# Designing a minibinder for Activator of 90 kDa heat shock protein ATPase-like protein 1

The target is Activator of 90 kDa heat shock protein ATPase-like protein 1, from Astrocoeniina.

Target sequence: MHVEFSQGMILPSKNSQVLHRPDVDQNNAAFKDAMNDPASDKNKKNINSQSQVGCPILTKNLTMQEVFLTSAEELYTTLIDQQRLEAFTRSSVKVDASRGGAFVLFNGNVTGKFQELISGEKIVMQWRYKSWPDGYHSTATIKLDQKDDCTELVLIQSGIPEEDYDRTKQGWKQYYWASMKQTFCWGTKYF

Starting binder: SLLRILRDILQSALRNIRFFRRRLRRAAAKGDREAARKIRRIIRKYERIRRQLQRRIREAESQ

Co-folded model of the target and the binder:
């Protein structure tokens, strides 16, 4: 469990010790401090009745932007390939990267299905935490924009249960974007 | 295994070096000196990462 990287030049040389993966699921308590960032919350509250007739759930929408020093194709592959996902989530992963294919991340705490896959450009998926109401998913859209010297990523996620909005936002920040940058050395800091 | 992960990341770094070298040629053909300078820095970063990955792979293979 070597997660202390300097400059992105150090890789987790001890990730071969699967038994000591970081407590990804237990980091939910650390997300409370991220709840108090209202300036980044540009999404409106919604009532969402997906899959549950007569039981509306209050929801919020999330938009995030990130920059990665890699190609759009590399970034896309990392988001849908089992071995790449296992490397940066530091947990076991099951993924069927096809339209309608299912995925299970973070030891079952995140699940969903792919709705649209456009290589190097776009991923649309139904995405949920295990704790959300049965049968309920948000829709997460990832768009990749290849630039000359980087790739820009935009996440648009609709239908997030209001009570889990801050945890969802912090989870993307810490366990997706930051972890990917650290694992694959894709950080935006110039040397 | 650790070796498999290191080899996958090395291959990703090699692909990025090739990709950014193509982008550098494109920026140079346009006369875009600012883009070319930024891309050269990225290539140098990946060359350092490649060398460190190769060293760590050699170390892991000798164990």
């Amino acid at each position: 469990m070597h997660v202390e990287f300097s400059q992105g030049m150090i890789l987790p040389s001890k990730n071969s010790q699967v038994l000591h993966r970081p407590d990804v699921d237990q980091n939910n308590a650390a997300f409370k401090d991220a709840m108090n960032d209202p300036a980044s919350d540009k999404n409106k509250k919604n009532i969402n009745s997906q899959s549950q007739v007569g039981c509306p759930i209050l929801t919020k929408n999330l938009t995030m932007q990130e920059v990665f020093l890699t190609s759009a194709e590399e970034l896309y592959t990392t988001l849908i390939d089992q071995q790449r996902l296992e490397a940066f989530t530091r947990s076991s992963v099951k993924v069927d990267a096809s339209r309608g294919g299912a995925f299970v991340l973070f030891n079952g705490n995140v699940t969903g299905k792919f709705q649209e896959l456009i290589s190097g450009e776009k991923i649309v998926m139904q995405w949920r935490y295990k704790s959300w109401p049965d049968g309920y998913h948000s829709t997460a859209t990832i768009k990749l924009d290849q630039k000359d010297d980087c790739t820009e990523l935009v996440l648009i996620q609709s239908g997030i249960p209001e009570e889990d909005y801050d945890r969802t936002k912090q989870g993307w920040k810490q366990y997706y974007w930051a972890s990917m940058k650290q694992t694959f050395c894709w950080g935006t800091k110039y040397f | 295994s650790l070796l498999r992960i290191l080899r996958d990341i090395l291959q990703s770094a090699l692909r990025n070096i090739r990709f950014f070298r193509r982008r550098l040629r494109r920026a140079a053909a346009k006369g875009d000196r600012e883009a070319a300078r930024k891309i050269r820095r990225i290539i140098r970063k990946y060359e350092r990462i490649r060398r460190q990955l190769q060293r760590r792979i050699r170390e892991a293979e000798s164990q």

Every structure and binding outcome here comes from computation rather than experiment.

## 1. Position 20

With the starting binder as the reference, what does F to I at position 20, in helix 1, do?

The change is predicted to weaken binding. F20 rests against the target's loop residues L69, T70 and D149, whereas I20 makes no lasting contact and the binder docks differently. The shorter, branched side chain probably cannot bridge these loops as the ring does. F20 stays.

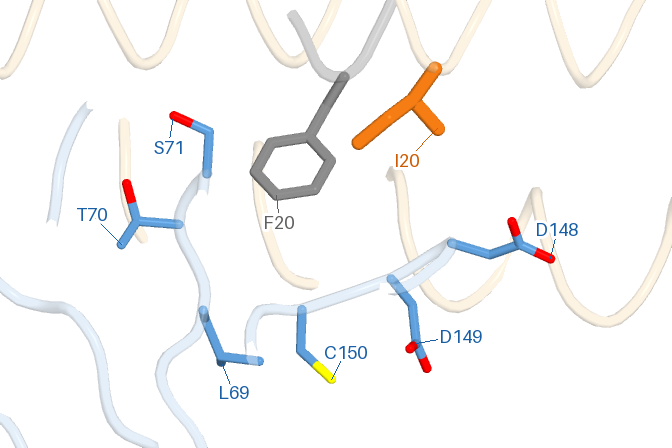
F to I at position 20 near target L69, T70 and D149, with the old side chain gray, the new one orange and target residues blue. In every panel, a dashed line is a polar contact in that particular model; the text follows the consensus of the predictions, so the two can differ.

## 2. Position 9

How does I to L at position 9, in helix 1, compare?

Predicted binding is about the same. Both isomers lie against the target's F184, which seems to accept either hydrophobic shape. Elsewhere, binder L53 trades target L11 for M9, and binder R15 stops packing against E74. The reference keeps I9.

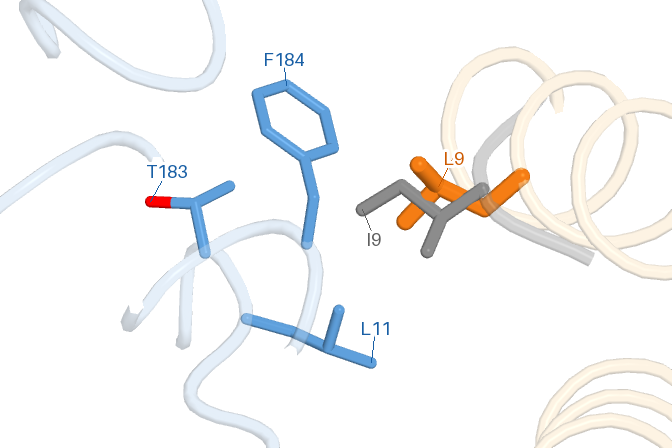
I to L at position 9, with target L11, T183 and F184.

## 3. Position 15

What follows from R to K at position 15, in helix 1?

This variant is expected to reduce affinity sharply. Like arginine, lysine leans on the target's E74, forms a salt bridge with it and sits near the like-charged R84. Binder N16 loses its hydrogen bond to the backbone of target S71, but the contacts do little to explain so large a drop. R15 stays.

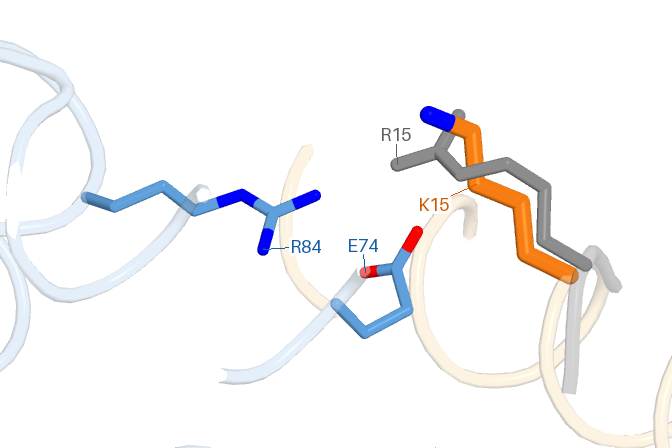
R to K at position 15, with target E74 and R84.

## 4. Position 56

What is the effect of R to Q at position 56, in helix 2?

It is predicted to strengthen binding. R56 only grazes the target's I10 and L11, and Q56 only grazes L11. Removing a charge beside hydrophobic residues may help, though the contacts show no clear cause. This variant becomes the reference.

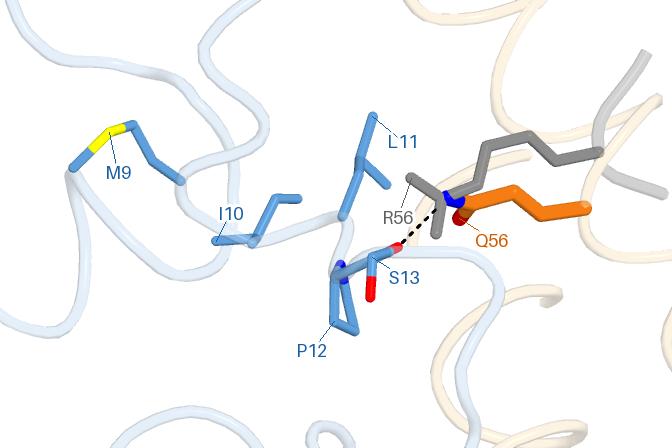
R to Q at position 56, beside target residues M9 through S13.

## 5. Position 19

How does the binder respond to F to N at position 19, in helix 1?

Binding is predicted to weaken greatly. The F19 ring lies across the target's S71 and Q146, while N19 holds no steady contact and the binder takes a different pose. Although those partners are polar, a broad ring apparently covers them better than a small amide can. F19 is retained.

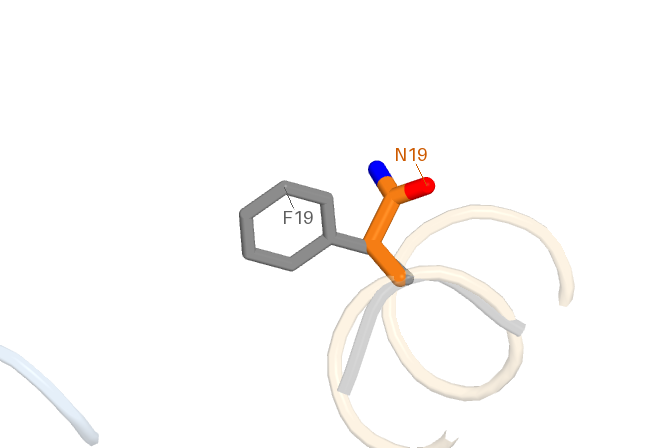
F to N at position 19, with the old binder laid onto the new pose and no target residue near enough to draw.

## 6. Position 48

What happens with R to M at position 48, in helix 2?

Expected affinity hardly moves. Neither side chain has a consistent partner on the target, which probably explains why trading a charge for a hydrophobic group matters so little. The reference stands.

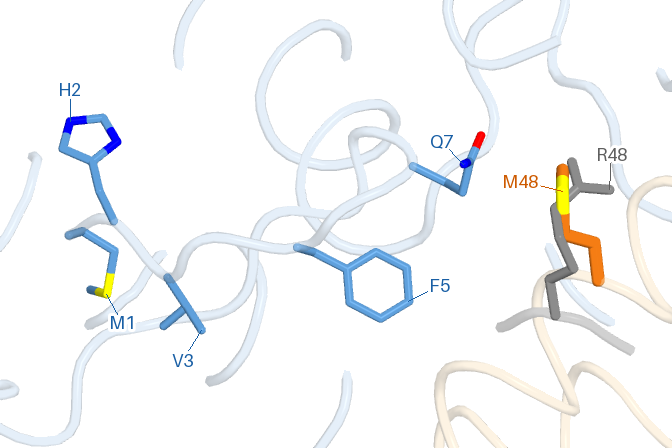
R to M at position 48, near target M1, H2, V3, F5 and Q7.

## 7. Positions 5, 15 and 53

What comes of combining I to W at position 5 and R to L at position 15, in helix 1, with L to W at position 53, in helix 2?

Together they are expected to reduce affinity substantially. Position 5 goes from brushing the target's A87 to brushing R90. L15 still touches E74 but cannot form a salt bridge, and W53 reaches target M9 and P12, where L53 had no stable contact.

The pose shifts, and hydrogen bonds from binder N16 to target S71 and from binder Y46 to target W186 disappear, though Y46 gains one to the C185 backbone. The added bulk may displace the helices, but no single change can be blamed. None is kept.

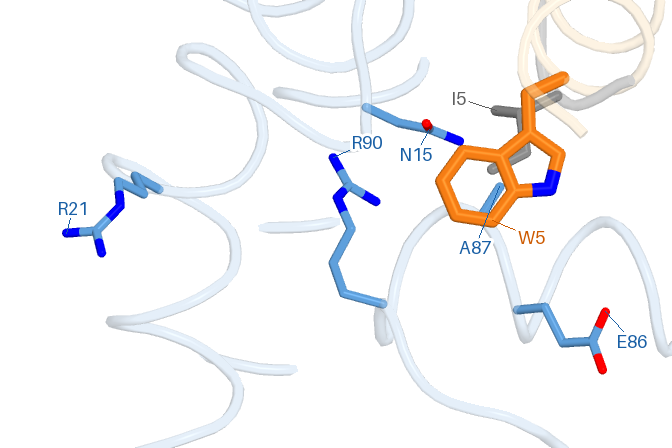
I to W at position 5, with target E86, A87 and R90 among the residues drawn.

## 8. Positions 12, 39 and 56

Consider S to R at position 12, in helix 1, with I to Y at position 39 and Q to I at position 56, in helix 2. How does this variant fare?

It is predicted to weaken binding severely. In the reference, S12 hydrogen-bonds to the target's E74, I39 sits against D148 and Q56 skims L11. The variant cannot be placed reliably on the target, so its contacts are unknown. Crowding by the larger R12 or Y39 is one possibility. All three changes are dropped.

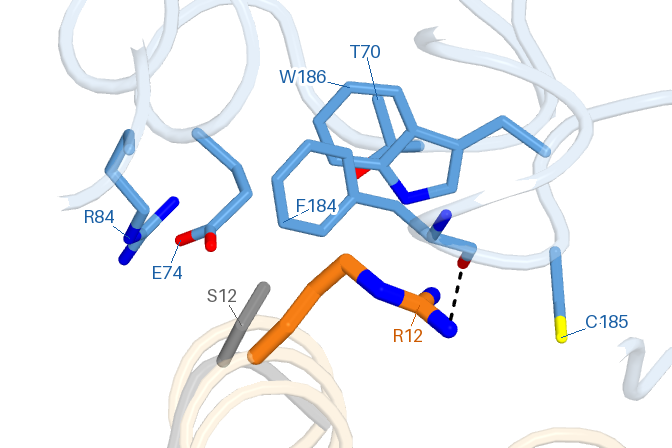
S to R at position 12, with target residues including E74, R84, F184 and W186.

## 9. Position 45

Where does K to F at position 45, in helix 2, lead?

A large reduction in affinity is expected. K45 lies along the target's L69 and donates a hydrogen bond to the C185 backbone. F45 meets C185 and F191, but its ring cannot supply that bond. The pose shifts, adding some packing elsewhere while binder N16 loses its hydrogen bonds to target S71. Lysine's polar tip may help position the binder, and K45 stays.

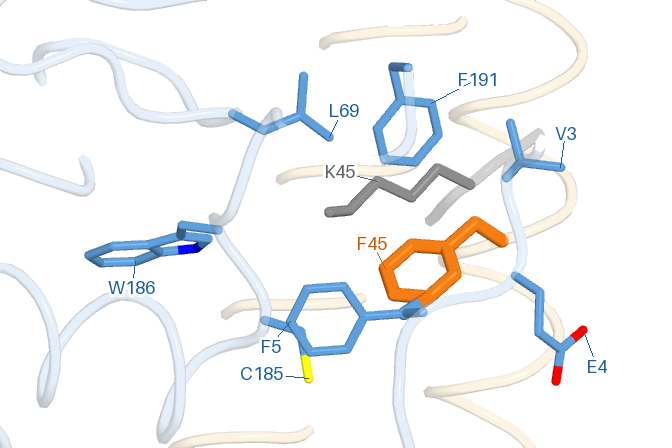
K to F at position 45, with target residues including L69, C185, W186 and F191.

## 10. Position 44

What does R to M at position 44, in helix 2, change?

Predicted binding is essentially unaltered. Neither residue engages the target steadily. New contacts from binder R4 to target Q83 and from binder L53 to target I10 bring no evident gain, so R44 remains.

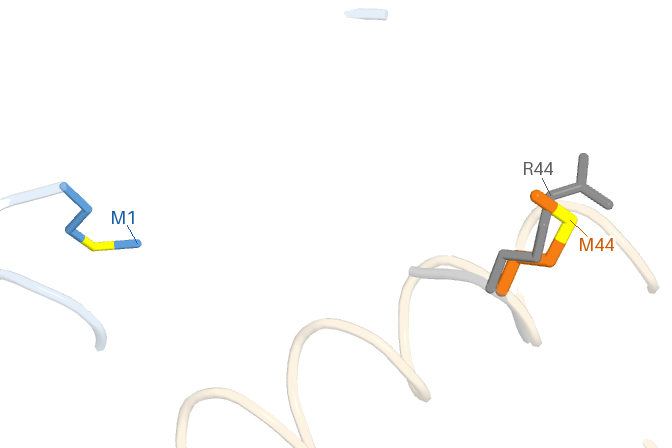
R to M at position 44, near target M1.

## 11. Position 52

How does Q to L at position 52, in helix 2, turn out?

Affinity is expected to stay about level. Q52 rests on the target's F5, but leucine, though more hydrophobic, does not hold that contact. The pose shifts, bringing binder R4 and D8 against target Q83 and R84, which may offset the loss. The reference is unchanged.

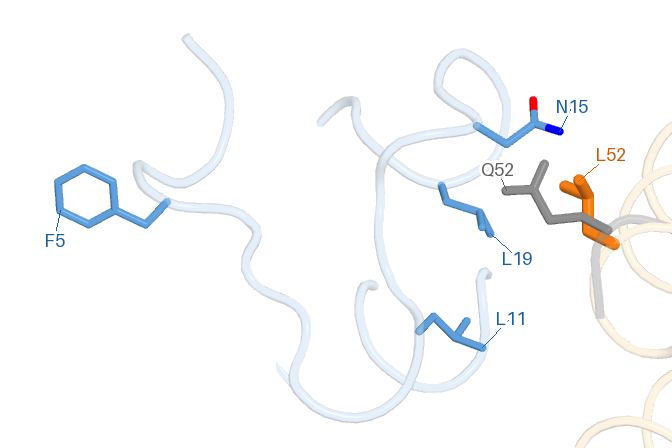
Q to L at position 52, with target F5, L11, N15 and L19.

## 12. Position 49

What results from I to F at position 49, in helix 2?

The change is expected to enhance affinity. I49 touches the target's F5 and C185, while F49 keeps C185 and reaches M9 and F184. The larger ring plausibly fills this hydrophobic patch more fully.

Elsewhere, binder K38 gains a salt bridge with target D149 and binder R23 hydrogen-bonds to the K147 backbone. Binder N16 loses its bonds to target S71, so these are evidently not indispensable. This variant is the new reference.

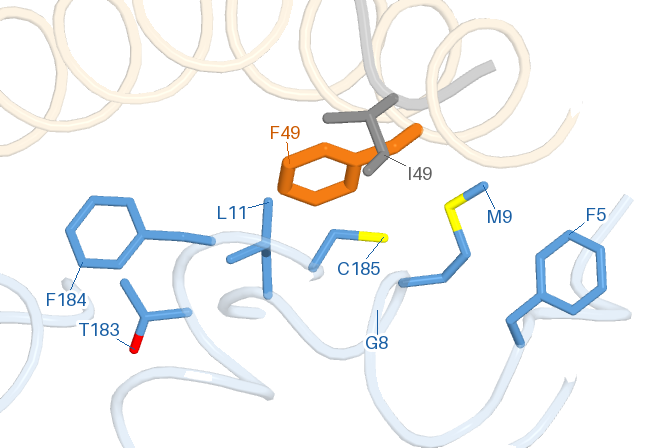
I to F at position 49, with target residues including F5, M9, F184 and C185.

## 13. Positions 8, 12 and 46

What is the joint effect of D to T at position 8 and S to V at position 12, in helix 1, and Y to F at position 46, in helix 2?

The combination is predicted to strengthen binding. D8's salt bridge with the target's R84 gives way to T8 nestling against Q83 and R84. S12's hydrogen bond to E74 is replaced by V12 fitting against R84, F184 and W186. F46 keeps tyrosine's packing with C185 and W186 but loses its hydrogen bonds to the L69 and C185 backbone.

Binder R15 also gains a salt bridge with target E73, while binder R23 loses one with D148. Nonpolar packing around F184 and W186 may outweigh the lost polar bonds, although the credit cannot be divided among the changes. All three enter the reference.

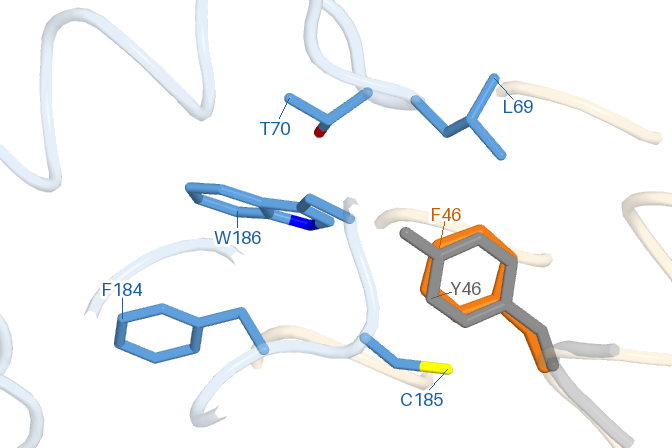
Y to F at position 46, with target L69, T70, F184, C185 and W186.

## 14. Positions 15, 21 and 42

What happens when R to K at position 15 and R to Q at position 21, in helix 1, accompany I to L at position 42, in helix 2?

No appreciable difference in binding is predicted. K15 still touches the target's E74 but lacks arginine's salt bridges with E73 and E74. Position 21 has no regular partner either way, and position 42 moves from target F191 to L69. Binder N16 and F19 gain contacts while R23 and K38 lose some.

The steep penalty of variant 3 does not recur, so lysine's effect seems to depend on the rest of the binder. These changes are not kept.

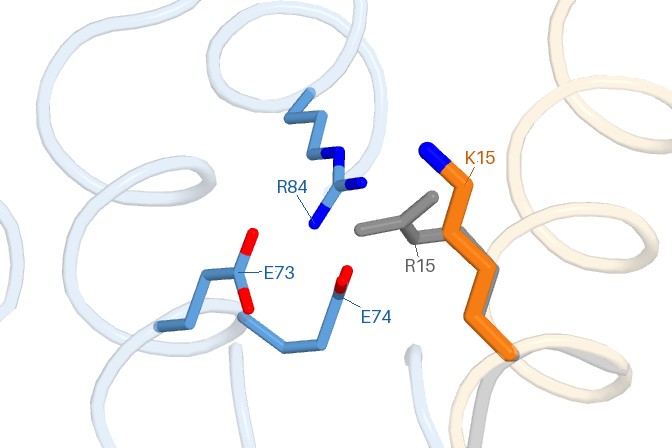
R to K at position 15, with target E73, E74 and R84.

## 15. Position 15

And what about R to Q at position 15, in helix 1, on its own?

Expected affinity is much the same. Q15 stays against the target's E74 in a shifted pose. It gives up the salt bridges with E73 and E74 but also avoids the like charge of R84, and these effects may cancel. R15 remains.

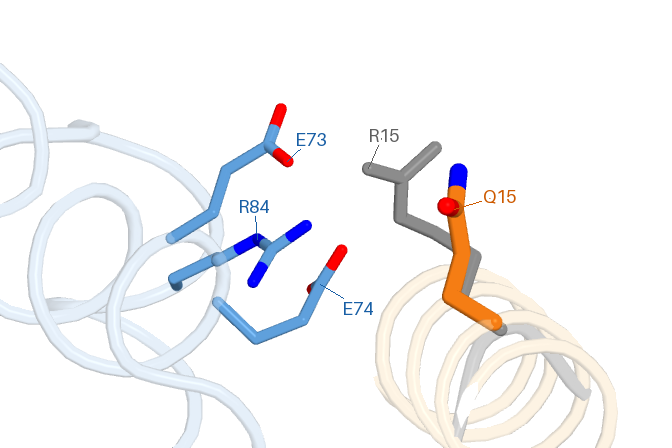
R to Q at position 15, with target E73, E74 and R84.

## What the predictions favor

The best design is variant 13, which differs from the start by T8, V12, F46, F49 and Q56. Its interface is modelled with confidence, and it is predicted to bind far more strongly than the starting binder.

Final binder: SLLRILRTILQVALRNIRFFRRRLRRAAAKGDREAARKIRRIIRKFERFRRQLQRQIREAESQ

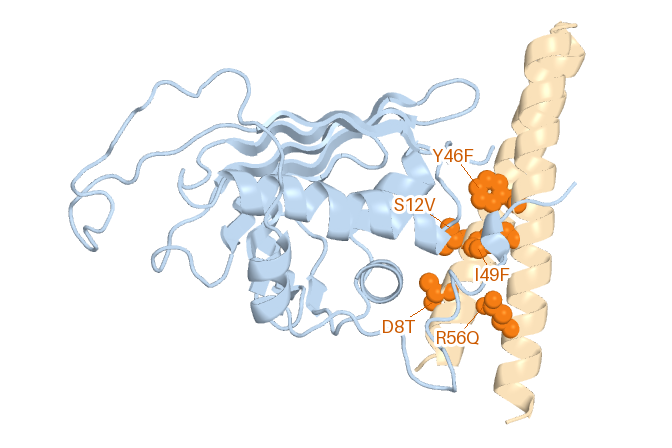
The final complex, with the target pale blue, the binder pale orange and side chains that differ from the start as orange spheres.

The predictions favor hydrophobic cover for the target's F184, C185 and W186: I or L at binder position 9, V at 12, and F at 46 and 49, with T8 alongside on Q83 and R84. Of these, only F49 shows a gain on its own.

They also favor aromatic rings at binder positions 19 and 20, against the target's L69 to S71 loop, and lysine at 45 to bond with the C185 backbone. Binder R23 and K38 supply polar partners for the target's K147 to D149 loop, though neither is varied. Neutral Q is preferred to R at position 56.

Replacing either ring with a smaller residue, putting a ring at 45 or adding several bulky side chains at once is disfavored. Position 15 calls for caution, since its salt bridges appear dispensable in the final design, yet lysine there is predicted to be costly in the starting one. Hydrophobic changes at 44, 48 and 52 offer no predicted benefit.